# Interface edits in a minibinder against a TrkA C-terminal domain

A histidine on a loop marks one end of the binding site on this bacterial TrkA C-terminal domain-containing protein. The site also spans several strands and a helix.

Target: ERVAADQLQVTISPRSQMHGVEVGELRLPRGASVSLVIRDGHTLVPEARTALRHGDDLVVVTPRKQREATERRLRQVSEVGRLAGWLDD

Starting 77-residue minibinder: SNLKITVKKDEKLEELQEKVKSVEAYRIFIIANAVHSDLVKSPEERKKLIDYVKARVPKNDDPEGNAEILEILKKAQ

Predicted structure:
Amino acid sequence: ERVAADQLQVTISPRSQMHGVEVGELRLPRGASVSLVIRDGHTLVPEARTALRHGDDLVVVTPRKQREATERRLRQVSEVGRLAGWLDD
Amino acid sequence: SNLKITVKKDEKLEELQEKVKSVEAYRIFIIANAVHSDLVKSPEERKKLIDYVKARVPKNDDPEGNAEILEILKKAQ
């Protein structure tokens, strides 16, 4: 096994507080990143200031050892918005 | 809840994890693989992804992984 990484497919539902959060504000664990955003049938490589929207599909790449932490962070931001995680760290 | 998260299980991608040495190289490979997919609707979007990958490949400390990534781009449709 040369590299231990996982790819996550993430769909932002209409009720997610992630809508309007910028990719950089996700504060994913080290090594994890949003690699692609699929929006309205178009694909882009996001920048830190790219705001997420409901209906987006995200391709997230994470080190395998950080996968659970990455999933937890994504769910936290989806539930409480851009301030998620600052209380936990 | 209000977020659907699925861990992607793709045997081809797992095979290629054996050919790259870093999470960054794997990330670039994922983007390269998307060039051929239905996720890319226009030649302009395809070119932007190709250019993005080509700009990142020389920065990898992984010449064998880089060769595999570039082979994926050659299969562009």

All structures and outcomes here are model predictions, with no experimental test. Each step edited the parent, the best design so far. Edits came in groups, so no outcome can be assigned to one alone. Target residues are labelled as such; all others are the binder's.

## The binder strand and second helix

In step 1, K8→I, Y26→F and E45→D were predicted to benefit binding. I8, just past the binder's strand, kept its contacts with target Q7 and Q9, and F26, in the second helix, still lay against target A5 and V61. In the third helix, the shorter D45 retained a hydrogen bond to target H42 and added one to the target T43 backbone. This variant became the parent.

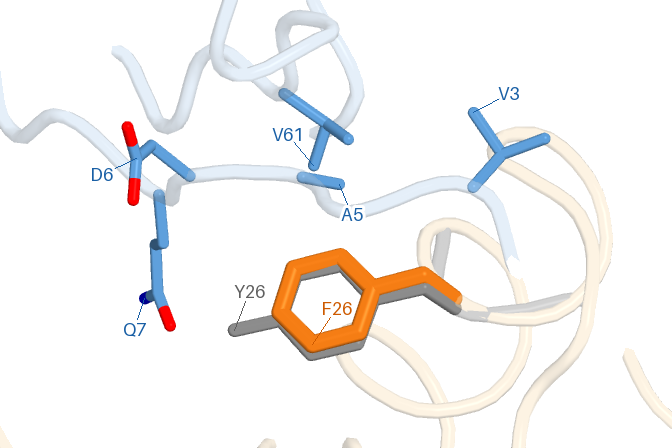
Y26→F near target A5 and V61, with the old side chain gray, the new one orange and target residues blue. Here and below, any dashes link polar atoms that lie close in one sampled model; the text goes by what most predictions agree on, which may be fewer bonds.

With V7→F and V23→M in step 2, predicted affinity increased. On the strand, F7 added target D6 to its contacts with target L8 and R67. In the second helix, M23 reached beyond target V3, A5 and P63 to target G31, V61 and T62. The larger side chains probably filled unused space, and both were carried forward.

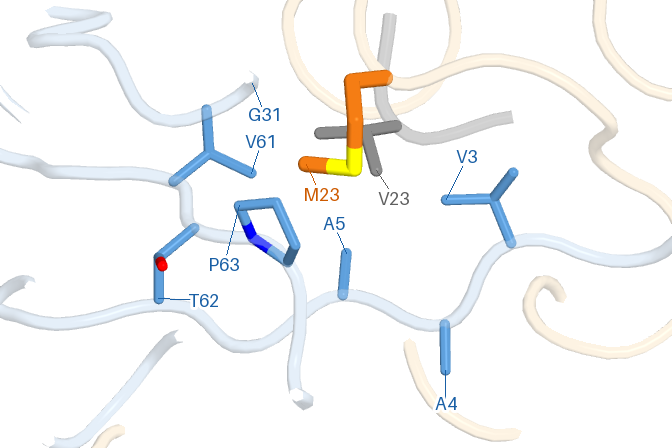
V23→M among target V3, A5, V61, T62 and P63.

Step 3's variant, I8→V with I30→T, bound more weakly than the parent in the model. The smaller V8 traded target Q9 for target L8. T30, in the second helix, stayed against target Q7 and V61 and hydrogen-bonded to target S35, perhaps a poor exchange for nonpolar bulk.

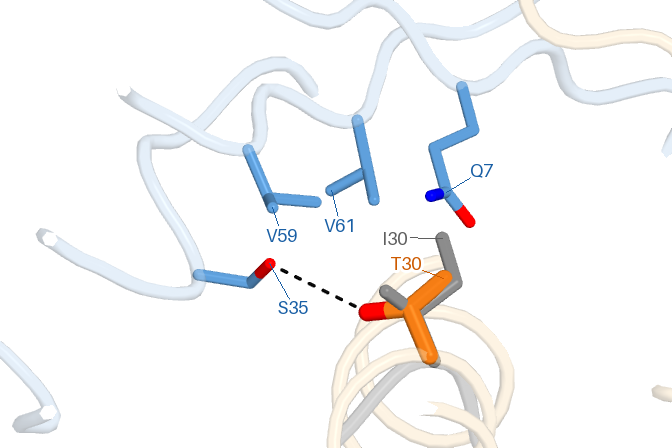
I30→T near target Q7, S35 and V61.

## The histidine loop and neighboring strands

In step 4, K19→E and A45 in place of the aspartate (D45→A) made a far poorer predicted binder. K19, in the first helix, had only grazed target R2, and E19 made no lasting contact. Alanine cannot accept side-chain hydrogen bonds, and losing those to target H42 and T43 is the likelier explanation.

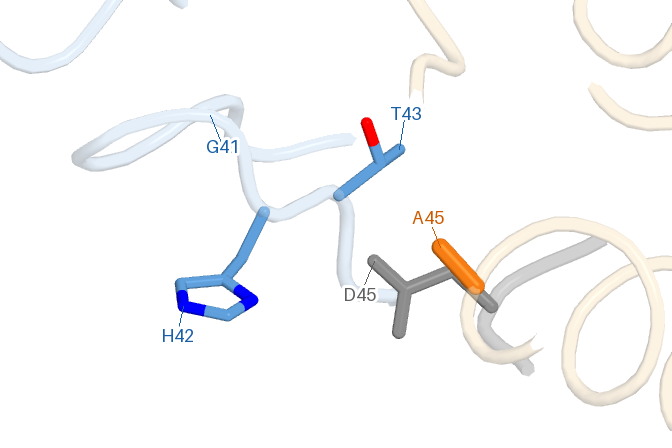
D45→A beside target H42 and T43.

Step 5's E18→D and I30→H variant was expected to bind more weakly than the parent. D18, in the first helix, preserved a backbone hydrogen bond to target R2. H30 hydrogen-bonded to target Q7 and S35 and reached target V59, but F26 left target V3 and A4. A polar ring may sit poorly against valines.

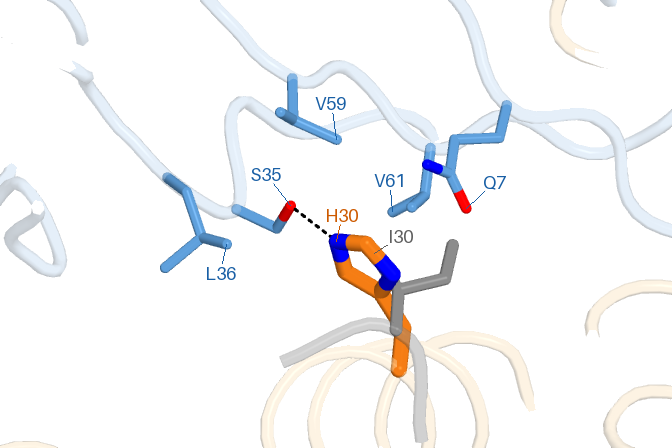
H30, from I30→H, among target Q7, S35, V59 and V61.

Step 6 combined I8→E, D45→T and Y52→V, which were computed to be detrimental. E8 lost its hold on target Q7 and Q9, including the backbone pairing. T45 merely rested against target T43, without the aspartate's hydrogen bonds. In the third helix, V52 no longer reached target V45.

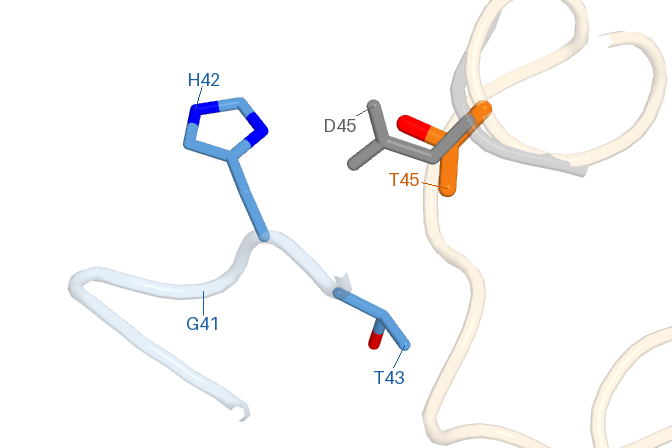
D45→T beside target H42 and T43.

## The target's edge strand and flanking patches

Following F7→K, Q17→A and I30→T in step 7, modelled affinity decreased. K7 formed a salt bridge with target D6, but gave up target L8 and R67 and approached the like-charged target R64. In the first helix, A17 lost the glutamine's hydrogen bond to the target A5 backbone. T30 again bonded to target S35.

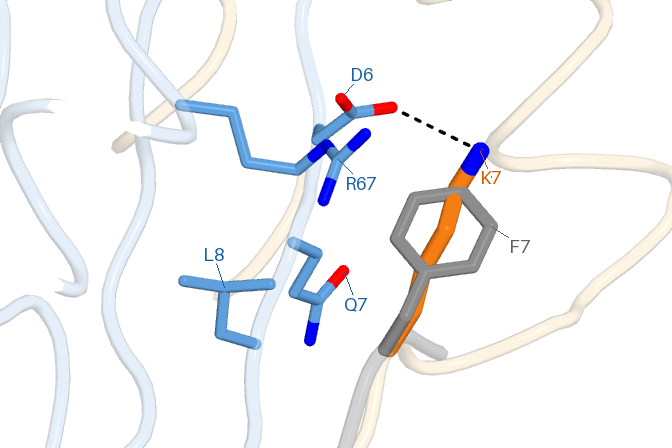
F7→K near target D6, L8 and R67.

The K4→L, V20→L and I31→W variant of step 8 was predicted to bind about as well as the parent, which was retained. Strand position 4 paired with target T11 through its backbone, as before, and L20, in a loop, only brushed target V3. In the second helix, W31 extended from target L36 to target S35 and V45. N2's lost contact with target S78 may have offset this.

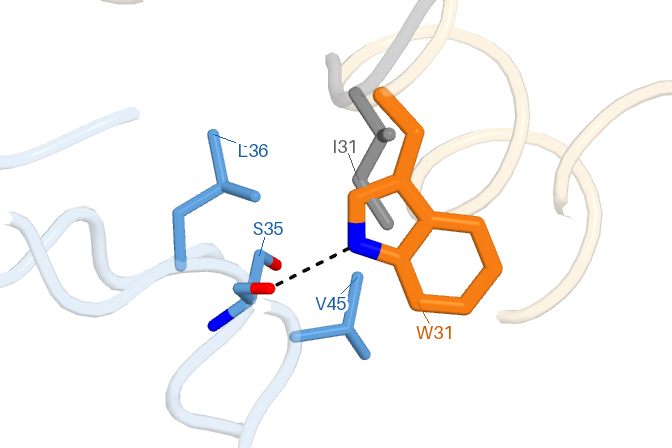
I31→W against target S35, L36 and V45.

In step 9, F26→E and Y52→M gave a much poorer binder in the model. M52 still touched target V45, whereas E26 kept only target A5, losing target V3 and A4. Q17's hydrogen bond also disappeared. A carboxylate probably suits this small nonpolar patch badly.

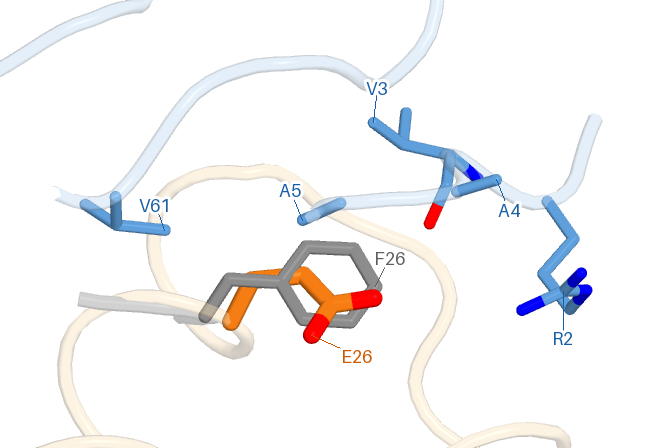
F26→E near target V3, A4 and A5.

Step 10's E18→A, A34→E and L49→H variant was expected to bind far more weakly. A18 lost the backbone hydrogen bond to target R2. E34, in the second helix, pressed against target L36, while H49, in the third, hydrogen-bonded to target T43 and met target V45. Burying polar groups beside these aliphatic side chains may have been costly.

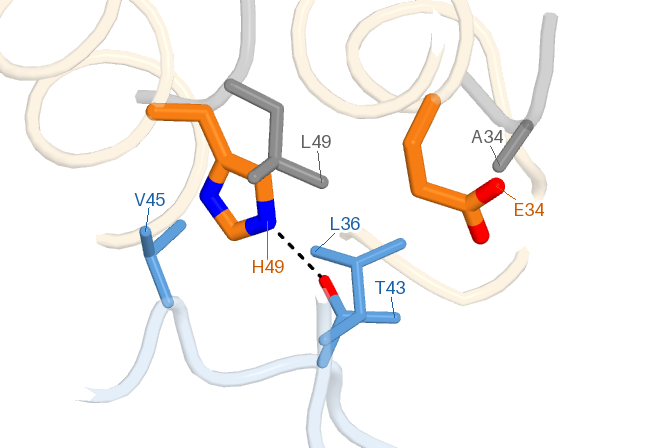
L49→H and A34→E near target L36, T43 and V45.

In step 11, N2→Q and L3→Y were detrimental to predicted binding. Just before the strand, Q2 lost the asparagine's hydrogen bonds to target S78 and part of its bonding to target S13. L3 had nestled among target V10, I12, M18 and L74. Y3, perhaps too large for that pocket, lay instead along the target helix and hydrogen-bonded to target E79.

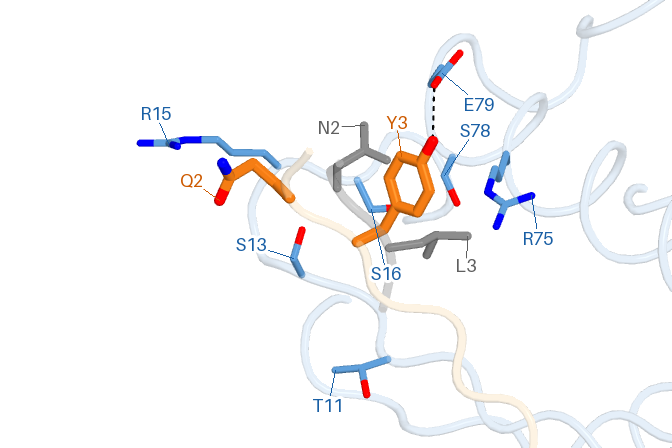
L3→Y and N2→Q near target S13, R75, S78 and E79.

## The sheet face and interface rim

With V20→A, R27→F and S42→N in step 12, computed affinity increased. In the second helix, F27 kept target S35 and V61 and added target S33, while I31 gained target V45. An aromatic ring plausibly covers this uncharged face better than arginine. Loop residues A20 and N42 remained marginal contacts. All three edits entered the new parent.

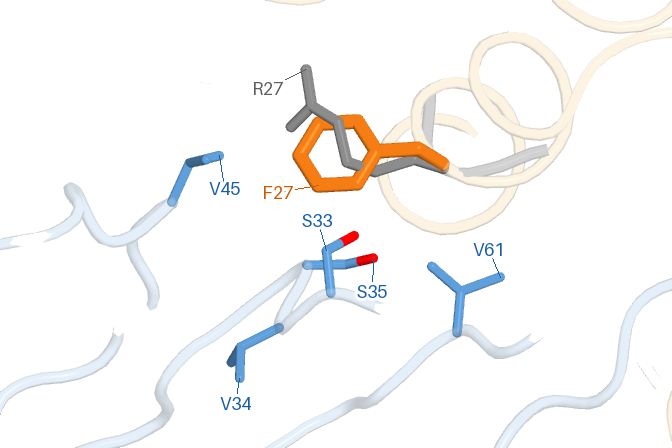
R27→F over target S33, S35 and V61.

Step 13's variant, with V35→I, N42→S and R56→Q, bound far more weakly in the model. Helical positions 35 and 56 had no stable target contact before or after, and position 42 still skimmed target G41 and H42. E14's salt bridge to target R64 vanished, but the edited residues' own contacts do not explain the drop.

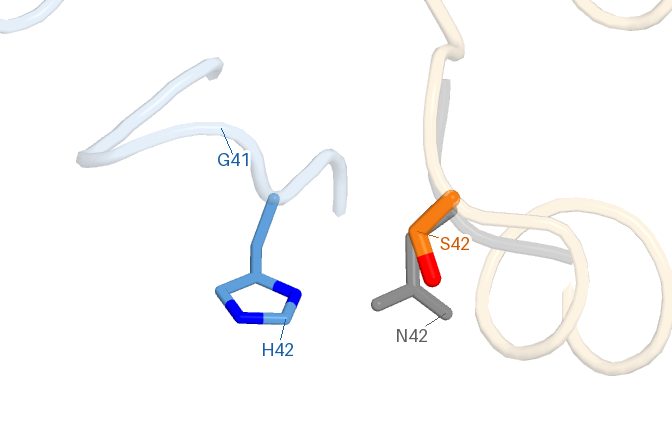
N42→S beside target G41 and H42.

In step 14, L13→Q and N42→S produced a poorer predicted binder. Q13, in the first helix, lightly touched target A5 and Q7, much as leucine had, and also target D6. S42 stayed peripheral. The E14 salt bridge was again lost, possibly contributing.

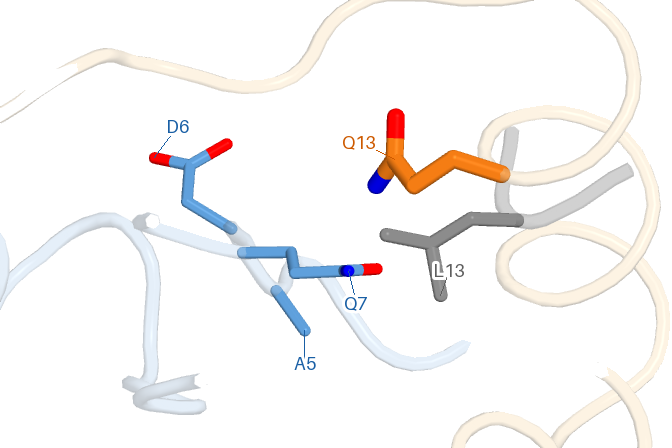
L13→Q near target A5, D6 and Q7.

The E14→M and A20→G variant of step 15 was expected to bind much more weakly. Methionine removed a like-charge approach to target D6, but also the first helix's salt bridge to target R64. G20 gained a backbone hydrogen bond to target R2, although glycine may have loosened the loop.

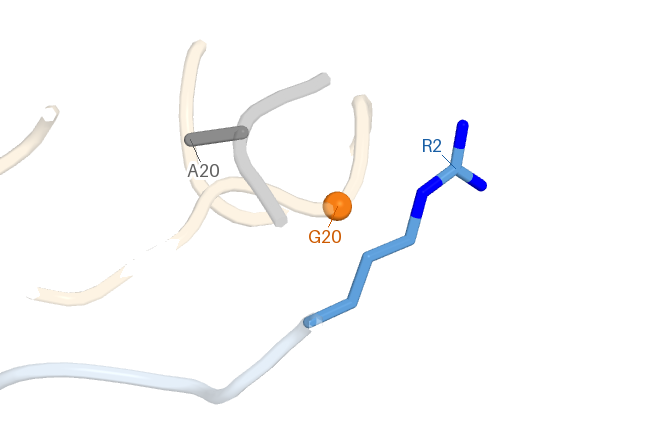
A20→G beside target R2.

In step 16, I8→V, E18→S and Y52→Q were computed to be detrimental. V8 again lost target Q9, and I31 left target L36. S18 kept the backbone bond to target R2, and Q52 still touched target V45, though presumably with less nonpolar surface than tyrosine.

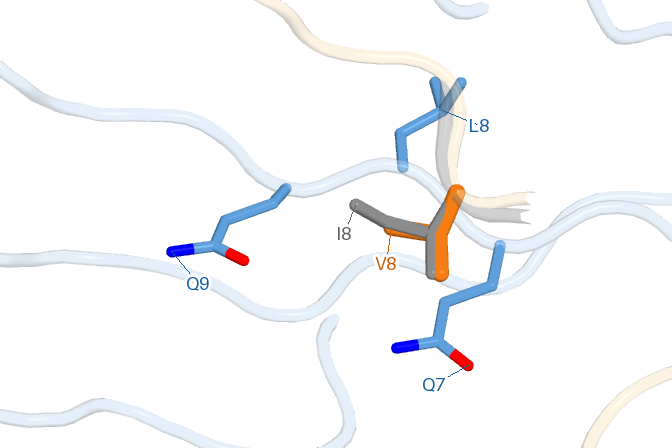
I8→V near target Q7, L8 and Q9.

## The complete interface

The best design came from step 12 and carried V7→F, K8→I, V20→A, V23→M, Y26→F, R27→F, S42→N and E45→D. It was predicted to bind far better than the starting design, with a confidently modelled interface.

Final sequence: SNLKITFIKDEKLEELQEKAKSMEAFFIFIIANAVHSDLVKNPEDRKKLIDYVKARVPKNDDPEGNAEILEILKKAQ

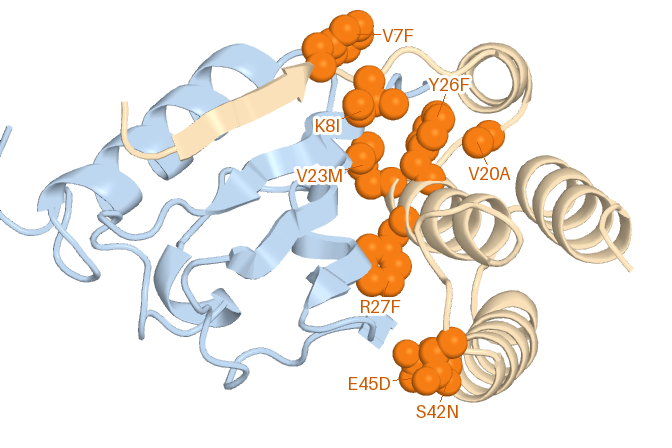
The final complex, with the target pale blue, the binder pale orange and side chains that differ from the start as orange spheres.

The predictions favor a binder strand paired with target Q7, Q9, T11 and S13, with asparagine at position 2 and aliphatic L3 and I5 against the target's strand and helix. They also favor substantial nonpolar side chains at 7, 8, 23, 26, 27 and 30, covering target L8, V3, A5 and V61 and their neighbors. The preferred polar anchors are E14 near target R64, Q17 at the target A5 backbone, and a short carboxylate at 45 for target H42 and T43. Designs retaining E18, N42 and Y52 fared best, for less clear reasons.

The predictions argue against charged or polar groups on the nonpolar patches, a bulky ring at position 3, and removal of the acidic anchors. Extra hydrogen bonds at 3, 30 or 49 all came in variants predicted to bind more weakly.